# A helical minibinder against an Asgard DUF1947 protein

The starting design is a 92-residue helical minibinder that rests its first two helices against a DUF1947 domain-containing protein from the Asgard group. Nothing here was measured at the bench: all structures and effects on binding are computed predictions.

Target sequence: MEIRQRHALRKSAVQKLKKELEQVLSTTKPSLFENRVELIKTDEGELYAINKVVIAFKLDDHLLPSLRALNDELVTLPKVTVDMGAVPYVTNGADIMAPGIQAIDMGVETGTIVTVVDERFGKSLAVGRMLYDRTEVLKMEHGKAVKNLHYVNDDIWNLEL

Starting binder sequence: SLEEALEALAELEEFLLELIEGASDDQIENYYNVAIWYLEDAVGNPKNREEIIELFEDDEGEEVVEELFEELEKLYEFFKEQLRRFRRRRRR

Computed backbone of the complex, before any changes:
């Protein structure tokens, strides 16, 4: 991933970014978007950073939070909890299979953006999209349940600013 | 509690050793990166270590926790060294 452009956003653009991102977030740390926000254009897409930490990125014209922001507790998403055996697969980019899912937050529907967390230590391993709602996933004995969109050790995670 | 904290740290060590043991050559770099990341929250931030130690009110509890952190720090440095060695071999 190569940085091609980098510049600070004006306050109006930051407010637009905040409103768009809050459509998928559960919570946001107070005053997060009062900081200077940089737009970073790369050969793989657009990223947004605060204090040299990527906090959000665009995927197919949708704005998603980064795992750095989630693990630093700057923002939250609804959670899908997976067994520890899934950790190596999820952090290698695999989609989340229904048998590996231990729990799903209430109210999660098809298309909801979620964070995939490990069952023991609670670390956010991936940002994903629900392929089915909570009730259906919990009944599934096999198959893909969550599409992996961003994972620990992907190009976004590894970008140094 | 002290018991819960010690259990969590011991479980972390066991999980990470099993993770690396199970890795194929194609996956080993990624698995080292994940293992290092898990350890950084536990041992890479001295403030977190101090906060956990302060939860224990006696000298015996504090000493046990400090020894466990020292073991985890050794594991952290070991994984970082293994990752550096792997990257050197691959780049040649």

From binder helix 1, Glu11 forms a salt bridge with target Arg120, Leu12 meets target Phe121, Phe15 covers target Met84 and Val87, and Leu19 leans on target Pro88. From helix 2, Asn30 hydrogen-bonds to target Thr91 and Asn153, Tyr31 lies against target Pro88, and Val34 against target Thr91.

Further along, binder Trp37 sits among target Asn71, Lys123, Leu125, Val152 and Trp157. Binder Tyr38 reaches target Asp118, and binder Asp41 pairs with target Lys123. Each trial makes substitutions in the working design, the best binder up to that point.

## Helix 2 and its neighbours

Trial 1 puts threonine in place of Tyr38, which touches target Val87, Phe121 and Lys123 and hydrogen-bonds to target Asp118. The variant is predicted to underperform the working design by a wide margin, and it has no reliable placement on the target. Threonine keeps a hydroxyl, but is probably too short to reach the aspartate or fill the space the ring leaves.

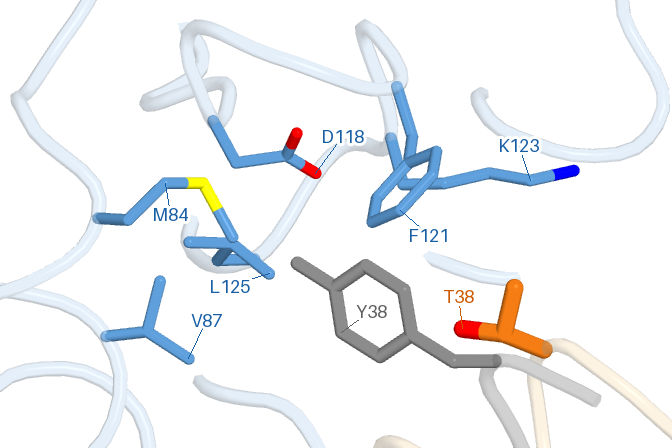
Threonine (orange) in place of binder Tyr38 (gray), with target residues including Val87, Asp118, Phe121 and Lys123 in blue. Each close-up shows one of several predicted models, with close polar atoms joined by dashes; the description keeps to bonds found in a majority of the models.

Trial 2 puts alanine in place of both Leu12 and Val34, and asparagine in place of Asp41. The old residues meet target Phe121, Thr91 and Lys123, respectively. Carrying these substitutions, the binder is expected to attach far less firmly. No convincing complex emerges. Trimming nonpolar surface while removing a charge pair plausibly costs too much, though the loss cannot be apportioned.

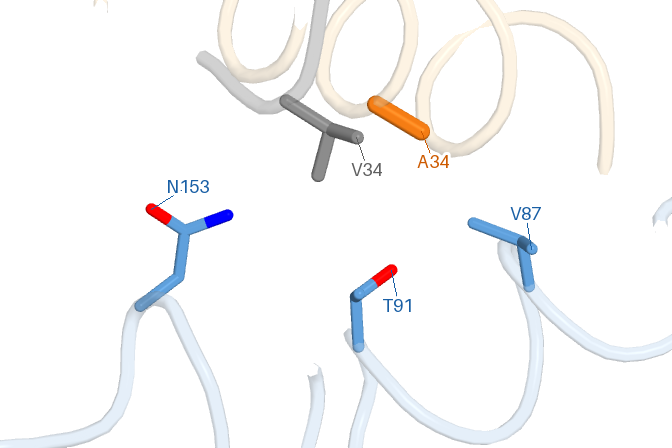
Alanine in place of binder Val34, near target Val87, Thr91 and Asn153.

Trial 3 puts aspartate in place of Tyr31, whose ring lies on target Pro88. With it, the prediction goes, the binder may well bind more avidly, and this becomes the working design. Asp31 only grazes the proline. Binder Gln27 now meets target Asn92, while binder Tyr38 loses target Val87. The ring at position 31 seems dispensable, but these small shifts do not clearly explain the gain.

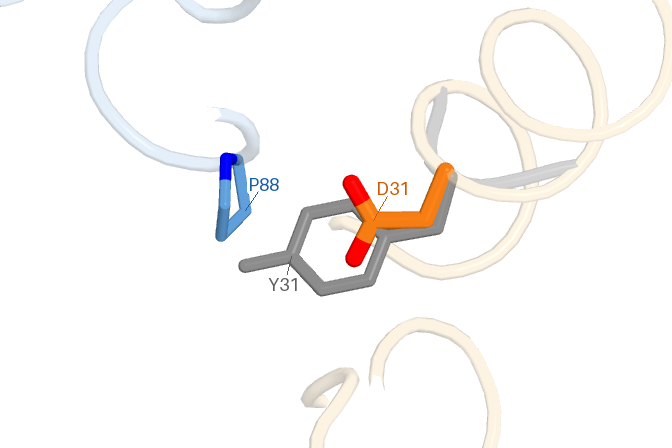
Aspartate in place of binder Tyr31, beside target Pro88.

Trial 4 puts tryptophan in place of Gln27, which touches target Asn92, and glutamate in place of Asp41, the partner of target Lys123. The pair is computed to fall far short of the working design. Yet Trp27 keeps target Asn92 and adds target Tyr89, and Glu41 keeps the salt bridge, so the contacts do not account for the result. The bulky indole or the longer, more flexible acid could be responsible.

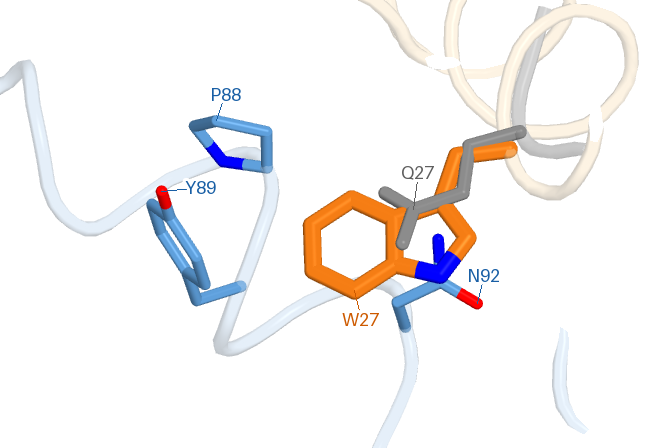
Tryptophan in place of binder Gln27, with target Pro88, Tyr89 and Asn92.

Trial 5 puts arginine in place of both Ala5, which has no lasting target contact, and Asp31, which grazes target Pro88. So altered, the binder is predicted to attach more firmly, and both arginines are carried forward. Arg31 rests on the proline, while Arg5 finds no steady partner. Binder Ala8 gains target Phe121, binder Gln27 leaves target Asn92, and binder Glu11 loses its packing against target Arg120 but keeps the salt bridge.

Arginine's long aliphatic stem may cover the proline better than aspartate can. Position 5 could also contribute, perhaps by tempering the charge of a very acidic helix.

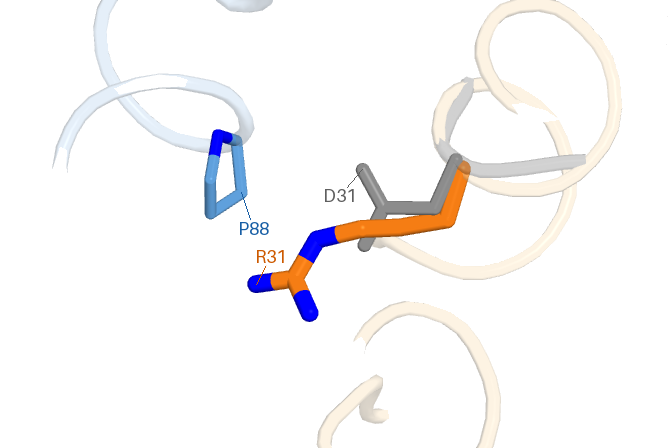
Arginine in place of binder Asp31, beside target Pro88.

## Around target Phe121 and Pro88

Trial 6 puts leucine in place of Ala8, tyrosine in place of Arg31 and asparagine in place of Tyr38. Ala8 touches target Arg120 and Phe121, Arg31 covers target Pro88, and Tyr38 lies against target Phe121 and Lys123 while bonding to target Asp118. The modelled binder may well bind far less avidly, and it cannot be placed with confidence. Given trial 1, I suspect the missing Tyr38 most, since asparagine also lacks its reach and aromatic surface.

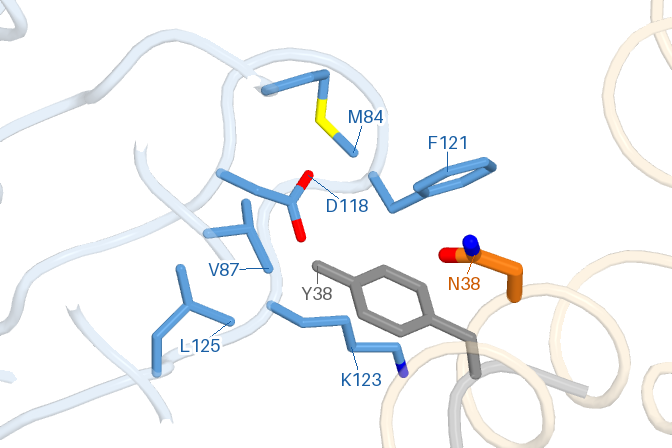
Asparagine in place of binder Tyr38, with target residues including Val87, Asp118, Phe121 and Lys123.

Trial 7 takes leucine in place of Ala8 alone, next to target Arg120 and Phe121. It is predicted to roughly match the working design, which stays as it is. Leucine touches the same residues, so its extra bulk apparently buys nothing. It is also unlikely to have caused the previous collapse by itself.

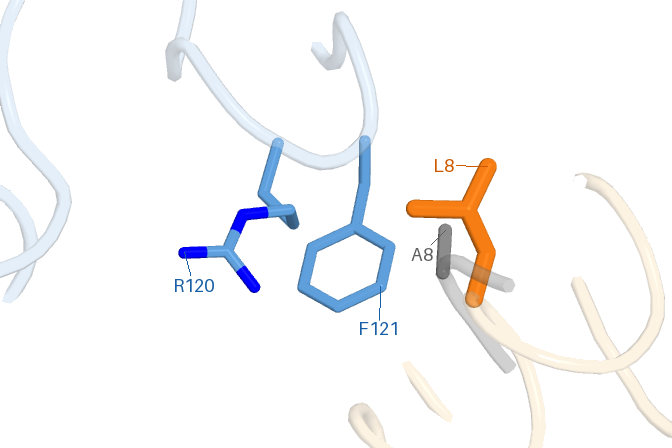
Leucine in place of binder Ala8, with target Arg120 and Phe121.

Trial 8 puts asparagine in place of Leu19 and leucine in place of Arg31, both of which rest on target Pro88. With this pair, the binder is expected to hold on far less firmly. Asn19 still meets the proline, but Leu31 hardly does. Binder Asn30 trades a hydrogen bond to target Asn153 for one to target Asn92, and binder Leu9 and Gln27 pick up target Phe121 and Asn92, respectively. A proline ring offers an amide no hydrogen bond, so poorer nonpolar cover is a reasonable explanation, though neither substitution is tested alone.

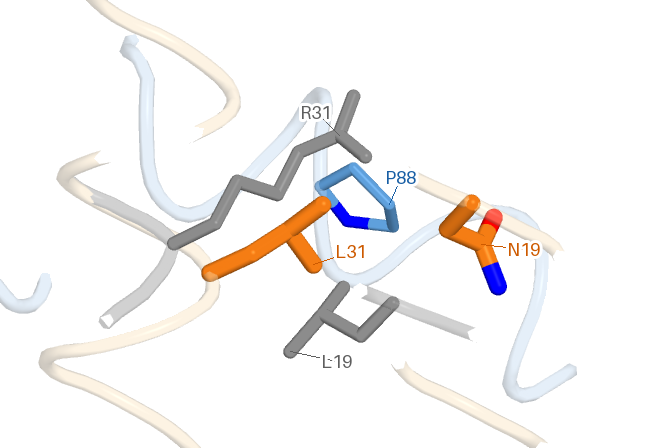
Asparagine in place of binder Leu19 and leucine in place of binder Arg31, around target Pro88.

Trial 9 combines leucine in place of Ala8, beside target Arg120 and Phe121, with alanine in place of binder Arg91, a helix 4 residue with no steady hold on the target. By prediction, the binder may well bind much as before, and neither substitution is kept. Leu8 has the same neighbours as alanine, and binder Asn30 loses its packing against target Asn153. The arginine near the binder's tail seems to matter little.

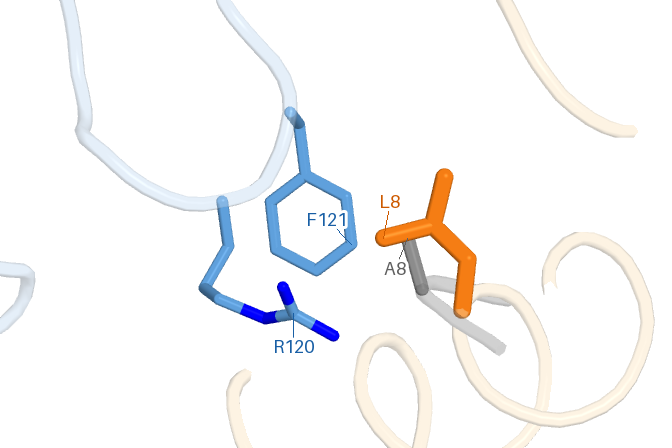
Leucine in place of binder Ala8, next to target Arg120 and Phe121.

## From target Thr91 and Asn153 across to Arg120

Trial 10 puts phenylalanine in place of Leu6, leucine in place of Val34 and leucine in place of Ile53. Of the old residues, only Val34 steadily touches the target, at Thr91. The set is predicted to outperform the working design and replaces it. Leu34 stays on the threonine, Phe6 and Leu53 remain off the interface, and binder Asn30 gives up its side-chain hydrogen bonds to target Thr91 and Asn153.

Leucine suits a helix better than β-branched valine does, and the other substitutions might improve the binder's own packing. Any of the three could deserve the credit.

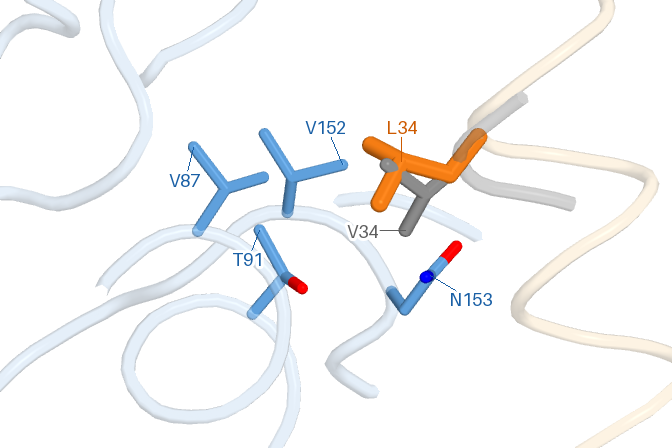
Leucine in place of binder Val34, with target Val87, Thr91, Val152 and Asn153.

Trial 11 puts glutamine in place of Glu7 and lysine in place of Asn33. The old residues just brush target Arg120 and Asn153, respectively. Carrying both, the binder is computed to attach about as firmly, and the working design is unchanged. Gln7 has no lasting contact, while Lys33 hydrogen-bonds to target Asn158. Such a peripheral bond probably gains little over bonding to water.

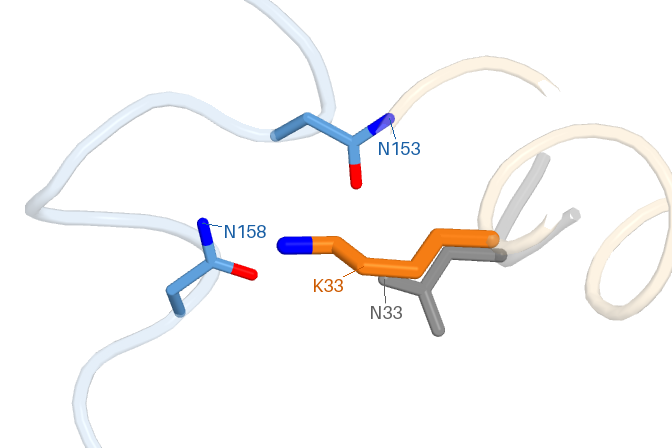
Lysine in place of binder Asn33, with target Asn153 and Asn158.

Trial 12 pairs leucine in place of Ala8, against target Arg120 and Phe121, with glutamate in place of Asp25, which has no regular target partner. The binder may well bind less avidly, the prediction suggests, and the pair is dropped. The contacts are unchanged and offer no explanation. Aspartate may suit the start of helix 2 better, or Leu8 may be less welcome after the substitutions of trial 10.

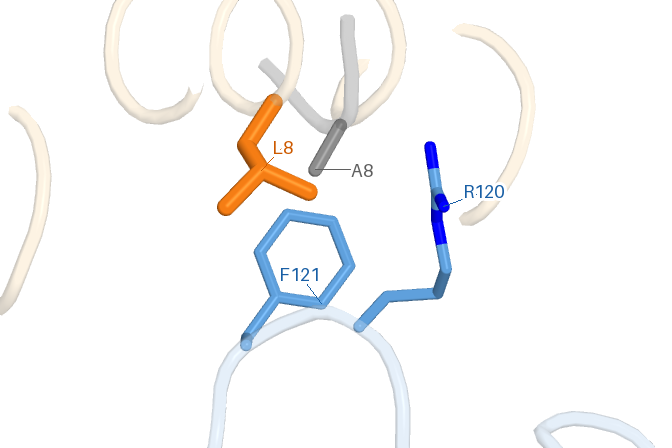
Leucine in place of binder Ala8, shown with target Arg120 and Phe121.

Trial 13 puts phenylalanine in place of Leu12, and valine in place of both Leu19 and Trp37. The leucines touch target Phe121 and Pro88, respectively, and the tryptophan spans target Asn71, Lys123, Val152 and Trp157. This set is predicted to trail the working design badly.

Phe12 keeps its partner, but Val19 loses the proline and Val37 no longer reaches target Asn71. Binder Asn30 lets go of target Asn153, and binder Phe15 swaps target Val87 for Phe121 as binder Leu34 and Tyr38 pick up that valine. The shorter side chains probably leave gaps that make the helices resettle, though no single substitution can be blamed.

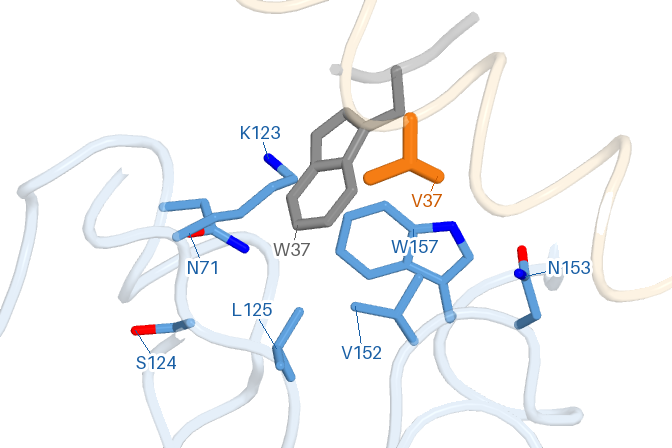
Valine in place of binder Trp37, with target residues including Asn71, Lys123, Val152 and Trp157.

## The charged rim and the scaffold behind it

Trial 14 puts glutamine in place of Glu7, which brushes target Arg120, and leucine in place of Ala8, which touches target Arg120 and Phe121. With both, the binder is expected to attach less firmly. Gln7 loses the faint contact and Leu8 keeps its neighbours. Each substitution has appeared in a neutral trial, but both Leu8 variants of this working design lose ground, which hints that alanine now fits better.

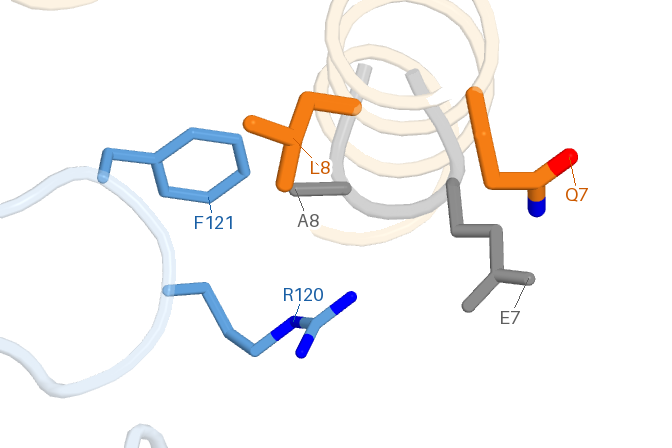
Leucine in place of binder Ala8 and glutamine in place of binder Glu7, with target Arg120 and Phe121.

Trial 15 puts tyrosine in place of Gly61, a helix 4 residue away from the target. The modelled binder may well bind less avidly, so glycine stays. Tyrosine makes no steady target contact either, leaving the interface no help in explaining this. Glycine may allow a backbone turn or close packing that a large ring disturbs.

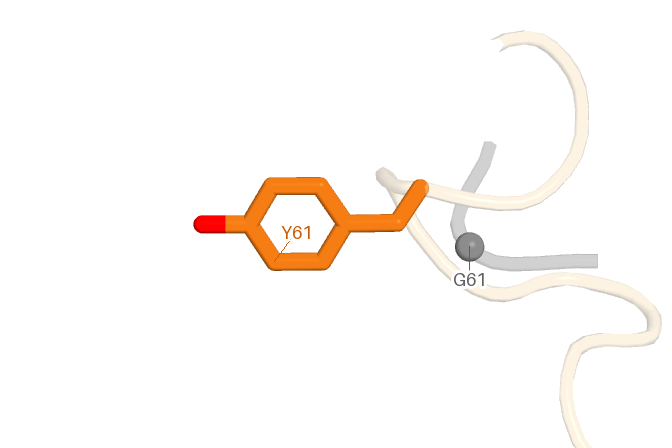
Tyrosine in place of binder Gly61, with no target residue near enough to draw.

Trial 16 puts alanine in place of Glu4, glutamine in place of Glu11 and leucine in place of Asp41. Glu4 skims target Arg120, Glu11 forms a salt bridge with it, and Asp41 pairs with target Lys123. The variant is computed to underperform the working design. Ala4 makes no steady contact, Gln11 hydrogen-bonds to the arginine, and Leu41 lies along the lysine, which binder Tyr38 no longer touches. Neutral contacts seem an incomplete replacement for charge pairing on this basic loop.

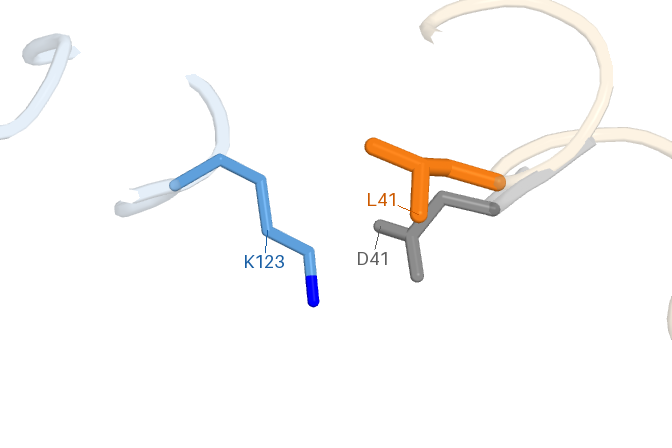
Leucine in place of binder Asp41, beside target Lys123.

## The interface as a whole

The best design is the one from trial 10, predicted to bind far better than the start. It carries arginine in place of Ala5 and Tyr31, phenylalanine in place of Leu6, and leucine in place of Val34 and Ile53.

Final binder sequence: SLEERFEALAELEEFLLELIEGASDDQIENRYNLAIWYLEDAVGNPKNREEILELFEDDEGEEVVEELFEELEKLYEFFKEQLRRFRRRRRR

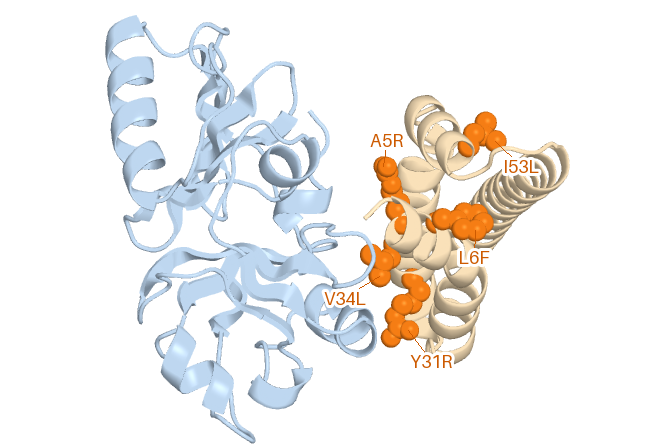
The final complex, with the target pale blue, the binder pale orange and the side chains that differ from the start as orange spheres.

The predictions favor a binder with an aromatic centre on helix 2. The clearest case is Tyr38, which reaches target Asp118 while lying against target Phe121 and Lys123. Binder Trp37 appears to need its broad ring too, although that evidence comes from a combined trial.

Around this centre they favor nonpolar cover: binder Leu12 on target Phe121, Leu19 on target Pro88, Leu34 on target Thr91, and Phe15, never varied, on target Met84 and Val87. Binder position 31 need not be aromatic, and arginine serves well there. At the rim they favor acids, with binder Glu11 facing target Arg120 and binder Asp41 facing target Lys123, while alanine suffices at binder position 8.

They argue against shrinking the central aromatics, making position 19 shorter or polar, neutralizing the rim acids together, or putting a bulky ring at Gly61. An added peripheral contact, as with binder Trp27 or Lys33, is not in itself a sign of stronger predicted binding.